# Shaping a minibinder against a leucine-rich repeat variant

A tryptophan sits in a loop of the leucine-rich repeat variant from Acidihalobacter, beside helices that mix hydrophobic side chains with arginines and lysines. This surface was the target for a three-helix minibinder of 66 residues.

Target sequence: MDYAQAYRALSTEERKTLALAADLDPGFRPHLVRDQWSLVKIYFGRRADLGPDEVAQLIEDPDQTVRITCARREDLSAEQVARCVADRDPNLRYFIARNVLLTEEQRQLLLADEDPLVRKAARKGPKRRRLEARPGQAEVIR

Starting binder: MTEDEKIVLMQVFEAWKKDQPEATVKEQFEMLLFLLVYLTSDNPDDYSPEDLADYKKLKALIKAAN

All structures were generated by a model, and effects on binding were predicted from them rather than measured. Each mutant was made from, and compared with, the best design so far, called the incumbent.

## The helical face and the loop after helix 1

The first mutant changed binder Val12 to Leu in helix 1, Glu27 to Met in helix 2 and Pro44 to Glu in the following loop, and its predicted binding was weaker. Leu12 lost valine's contact with target Ile68, and Glu44 gave up proline's contact with target Arg72. Met27 reached target Leu39, but the binder also shifted, and the loss could not be assigned to one mutation.

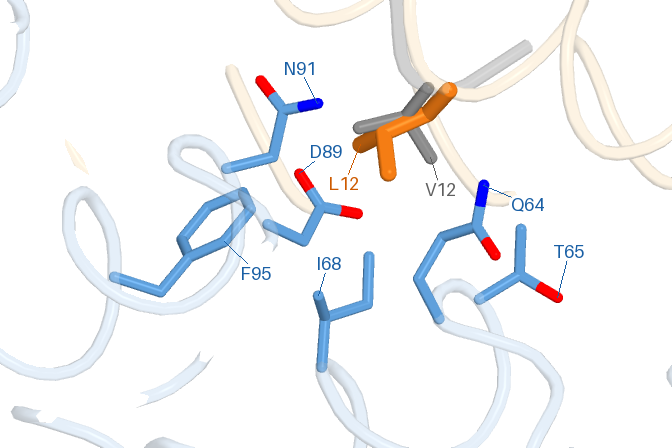
Binder Val12 to Leu, with the old side chain gray, the new one orange and target residues, including Gln64, Ile68 and Asn91, blue. Here and below, any dashes link polar atoms that lie close in one sampled model; some don't hold up in repeat predictions, and the text doesn't count them.

Changing Met31 to Gln in binder helix 2 was predicted to diminish binding. Methionine had rested against target Leu39, Ile42 and Thr65. Glutamine kept Leu39 and hydrogen-bonded to Thr65 but lost Ile42, suggesting that a polar bond was a poor exchange for hydrophobic packing here.

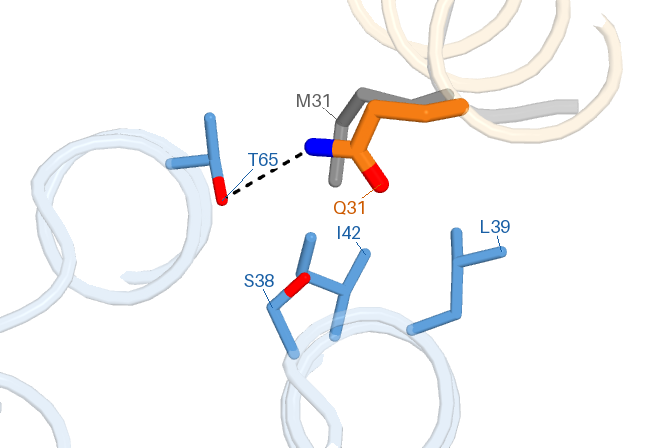
Binder Met31 to Gln, with target Leu39, Ile42 and Thr65.

Gln20 to Met, in the loop after binder helix 1, scored about level with the incumbent. Both side chains lay against target Trp37, so the more hydrophobic one apparently added little. The starting design stayed in place.

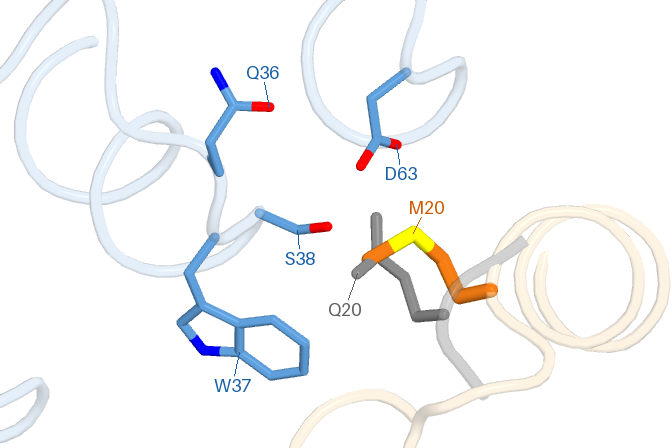
Binder Gln20 to Met, near target Gln36, Trp37, Ser38 and Asp63.

## The far end of helix 2

With Tyr38 changed to Asp in helix 2, the binder was predicted to bind more tightly. Tyrosine had leaned on target Arg46 and made a backbone hydrogen bond with Arg72. Aspartate formed a salt bridge with Arg46 and contacted target Arg72 and Phe95, its negative charge plausibly suiting this basic patch. The mutant became the incumbent.

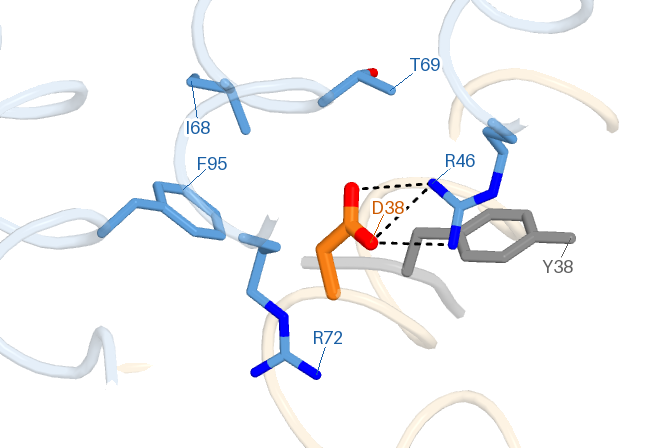
Binder Tyr38 to Asp, with target Arg46, Arg72 and Phe95.

One helical turn earlier, binder Phe34 to Ile made predicted binding far stronger. The ring had touched target Leu39, Ile42, Tyr43 and Arg46; isoleucine retained Ile42 and Tyr43 and reached Ile141. Binder Leu33 and Val37 also gained contacts, with target Ile141 and Val140 respectively. The smaller, branched side chain may have let this hydrophobic stretch near the target's C-terminus settle against helix 2. Ile34 was carried forward with Asp38.

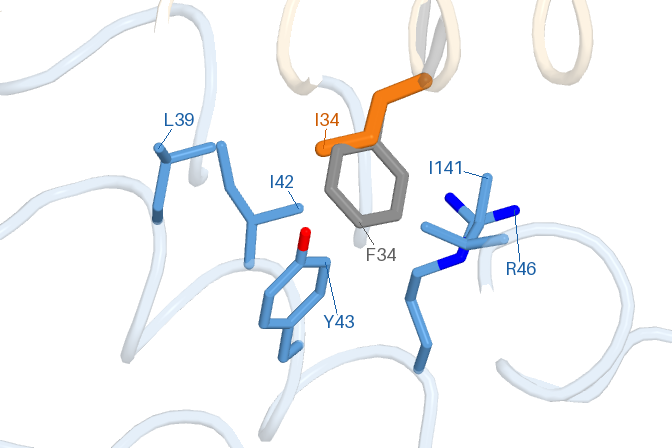
Binder Phe34 to Ile, among target Ile42, Tyr43 and Ile141.

## Helix 1 and the flanking contacts

Glu5 to Gln, early in binder helix 1, scored far below the new incumbent. The neutral amide lost glutamate's salt bridge with target Lys124 and only grazed Tyr94. Binder Thr2 and Asp4 also lost their bonds to Lys124, suggesting that in this design the charge supported a small polar network.

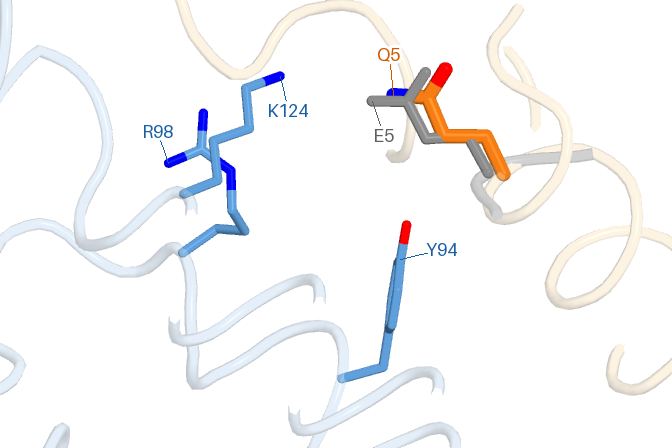
Binder Glu5 to Gln, with target Tyr94, Arg98 and Lys124.

The loop mutation Gln20 to Tyr left the binder less likely to bind, by the model. Tyrosine kept the contact with target Trp37, added Ser38 and hydrogen-bonded to Asp63. Elsewhere, however, binder Leu33 and Val37 parted from target Ile141 and Val140, and binder Asp42 lost its salt bridge with target Arg46. These distant losses may have outweighed the local gains.

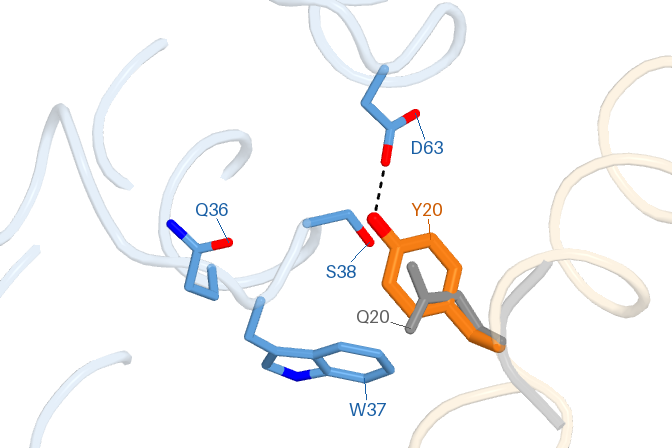
Binder Gln20 to Tyr, beside target Trp37, Ser38 and Asp63.

Combining binder Gln11 to Asn in helix 1 with Glu27 to Met and Ile34 to Val in helix 2 gave much weaker predicted binding. The shorter Asn11 lost the hydrogen bond to target Asn91, Met27 could not keep the salt bridge with target Lys16, and Val34 contacted target Arg46 instead of Ile141. Any of these could have contributed.

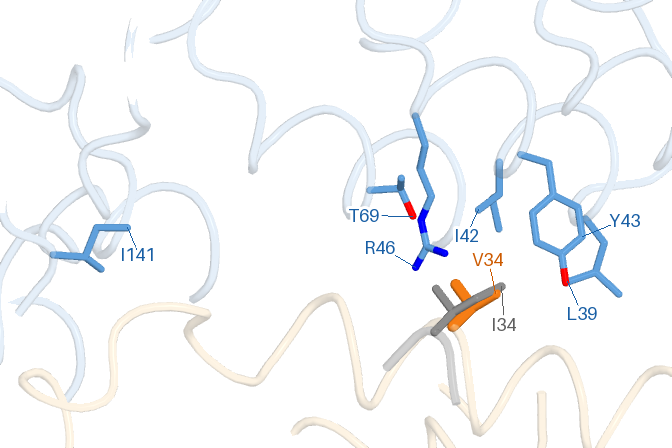
Binder Ile34 to Val, with target Ile42, Tyr43, Arg46 and Ile141.

Ser41 to Gly, in the loop after binder helix 2, left predicted binding essentially unchanged. Serine had no persistent partner and glycine merely brushed target Lys127, so little seemed to depend on this side chain. The incumbent kept its serine.

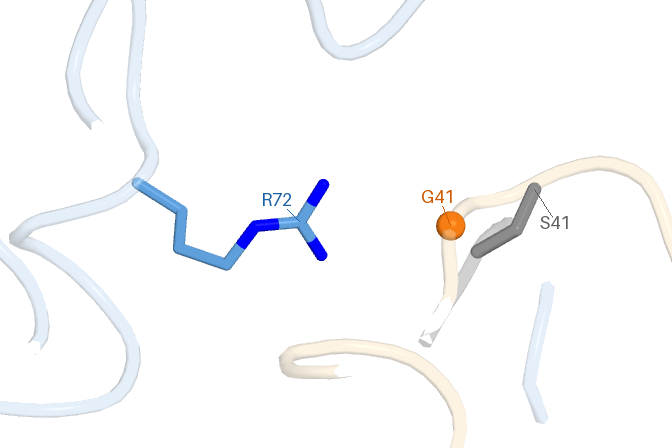
Binder Ser41 to Gly, near target Arg72.

Back in binder helix 1, Glu5 to Leu was predicted to diminish binding sharply. Leucine traded the salt bridge with target Lys124 for packing against Phe95, while the binder shifted and its Thr2 lost a hydrogen bond to Lys124. The hydrophobic contact apparently could not replace the charge pair.

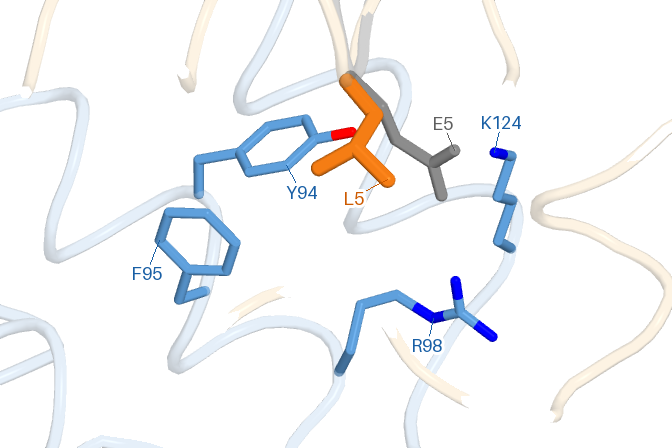
Binder Glu5 to Leu, with target Tyr94, Phe95 and Lys124.

A mutant carrying Gln11 to Arg and Trp16 to Ser in helix 1, plus Leu39 to Val in helix 2, scored far below the incumbent. Binder Trp16 had covered target Trp37, Leu39 and Thr65 and hydrogen-bonded to Ser38, whereas serine scarcely reached Thr65. Arg11 kept the bond to target Asn91 and added a salt bridge with Asp115. Binder Val39 still touched target Phe95 but lost a backbone bond with Lys127, and the whole binder moved. Removing the large indole ring was a plausible cause, though it was not tested alone.

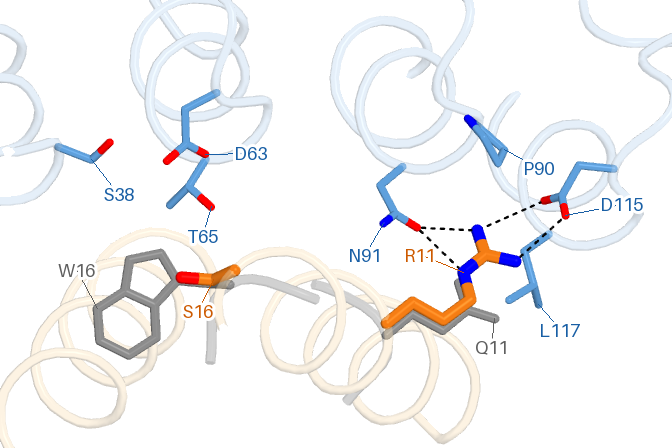
Binder Gln11 to Arg and Trp16 to Ser, with target Ser38, Thr65, Asn91 and Asp115.

## Charged and hydrophobic patches along helices 1 and 2

Together, Glu27 to Asp and Asp38 to Tyr in binder helix 2 and Ser41 to Gly in the next loop were predicted to boost binding. Asp27 kept the salt bridge with target Lys16 but lost Trp37, and Gly41 had no lasting contact. Tyr38 gave up salt bridges with target Arg46 and Arg72, instead lying against both arginines, Ile68, Thr69 and Phe95 and hydrogen-bonding to Thr69.

Aspartate had scored above tyrosine while binder residue 34 was phenylalanine. The ring may have fitted better beside Ile34, although its effect could not be separated from those of the other mutations. All three entered the incumbent.

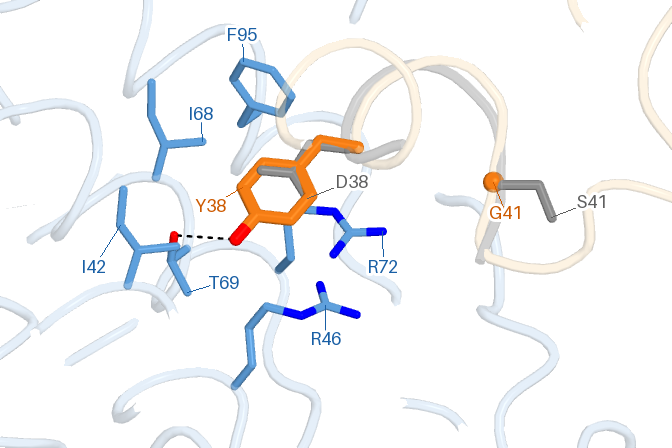
Binder Asp38 to Tyr and Ser41 to Gly, with target Arg46, Thr69, Arg72 and Phe95.

Predicted binding held about steady when binder Glu5 to Gln and Val12 to Ile in helix 1 joined Glu22 to Asp in the following loop. Gln5 again lost target Lys124, Ile12 added target Gln64 to its contacts with Ile68 and Asn91, and Asp22 stayed against target Trp37. The contacts did not clearly explain why glutamine was now tolerated; either the companion mutations or the changed background might have compensated. None of the three was kept.

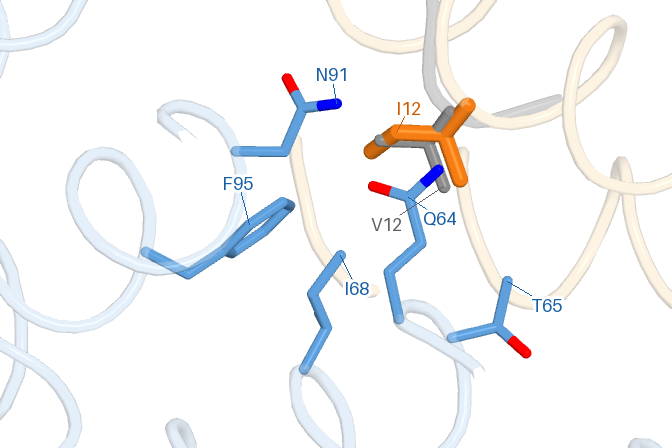
Binder Val12 to Ile, among target Gln64, Ile68 and Asn91.

With Thr2 to Glu near the N-terminus, Asp4 to Trp in helix 1 and Glu30 to Asp in helix 2, the binder was predicted to bind far more weakly. Glu2 lost threonine's hydrogen bond to target Lys124. Trp4 spread over target Tyr94, Lys120, Ala121 and Lys124, sacrificing a hydrogen bond to Tyr94 and a salt bridge with Lys124. Asp30 retained bonds to target Lys16 and Tyr43 but lost target Leu39. The binder shifted, perhaps because bulk had replaced polar anchoring.

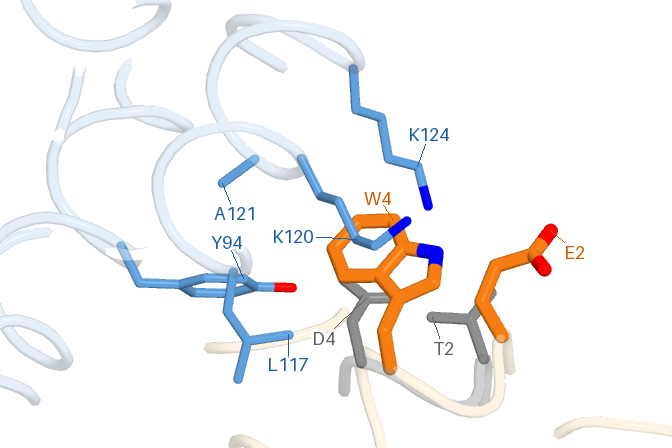
Binder Asp4 to Trp and Thr2 to Glu, with target Tyr94, Lys120 and Lys124.

Val8 to Phe in helix 1, with Glu30 to Arg and Thr40 to Glu in helix 2, made the binder much less likely to bind, by the model. It could not be placed reliably on the target, so only the old contacts offered clues. Val8 had nestled among target Tyr94, Phe95 and Leu117, where a ring might not fit. Glu30 had paired with target Lys16, which arginine might repel, while Thr40 had only skimmed target Lys127.

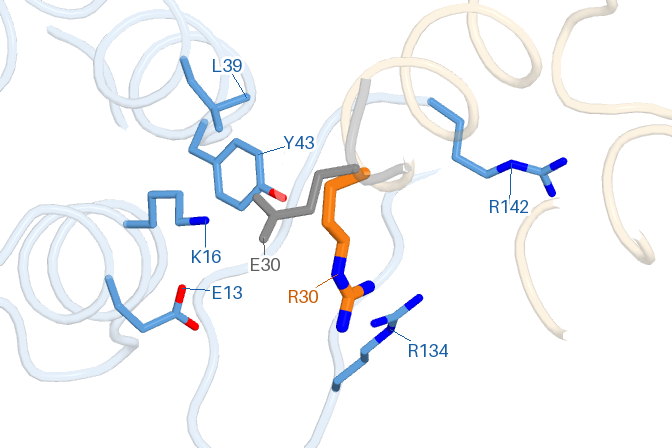
Binder Glu30 to Arg, with target Glu13, Lys16 and Tyr43.

Binder Glu5 to Met in helix 1, Gln20 to Asn in the following loop and Tyr38 to Gln in helix 2 together scored about the same as the incumbent. Met5 lost the salt bridge with target Lys124, while Asn20 settled against target Trp37. Gln38 kept the hydrogen bond to target Thr69 and the contact with Arg72 but lost the ring's wider packing. Opposing effects may have cancelled, and the incumbent was retained.

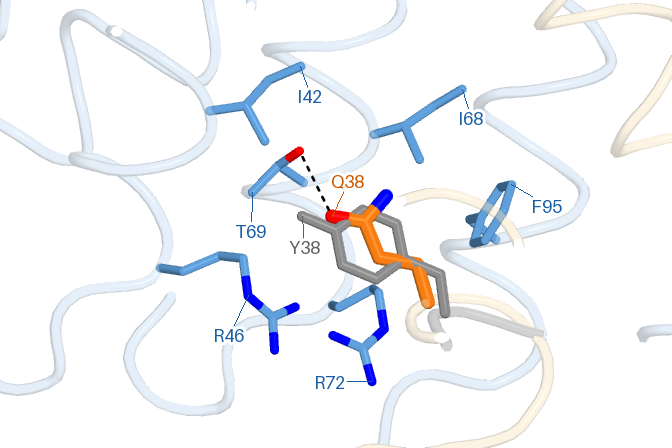
Binder Tyr38 to Gln, with target Arg46, Thr69 and Arg72.

## The whole interface

The best design carried Glu27 to Asp, Phe34 to Ile and Ser41 to Gly, with residue 38 back at tyrosine. Its predicted binding was far stronger than that of the start, and its interface was modelled with confidence.

Final binder: MTEDEKIVLMQVFEAWKKDQPEATVKDQFEMLLILLVYLTGDNPDDYSPEDLADYKKLKALIKAAN

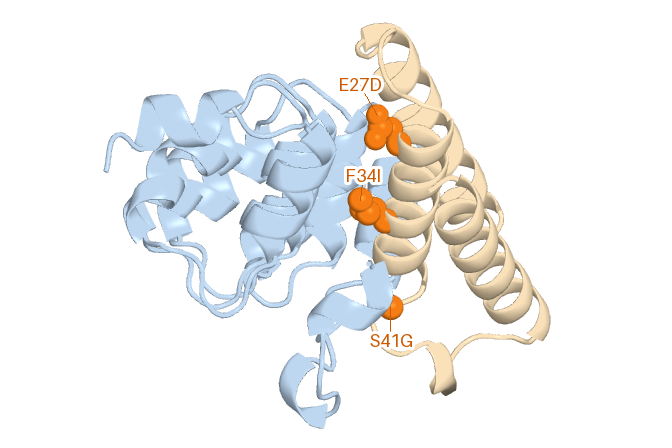
The final complex, with the target pale blue, the binder pale orange and side chains that differ from the start as orange spheres.

The predictions favored a hydrophobic face on binder helix 2, with Met31 against target Leu39 and Ile42, and Ile34, Leu33 and Val37 engaging the stretch at target Val140 and Ile141. Isoleucine at 34 gave the largest predicted gain from a single mutation. Binder position 38 accepted either an acid facing the target's arginines or a hydrogen-bond partner for target Thr69, with the preference apparently depending on context. On helix 1, the best design kept compact valines at 8 and 12, Gln11 bonded to target Asn91, and the large Trp16, although these were varied only in combination.

Around this core, the predictions favored acids at binder positions 27 and 30 facing target Lys16, and at 4 and 5 facing target Lys124, though Glu5 was dispensable in some combinations. They weighed against glutamine at 31, tyrosine at 20, and combinations that removed Trp16, added bulk at 4 or 8, or reversed the charge at 30.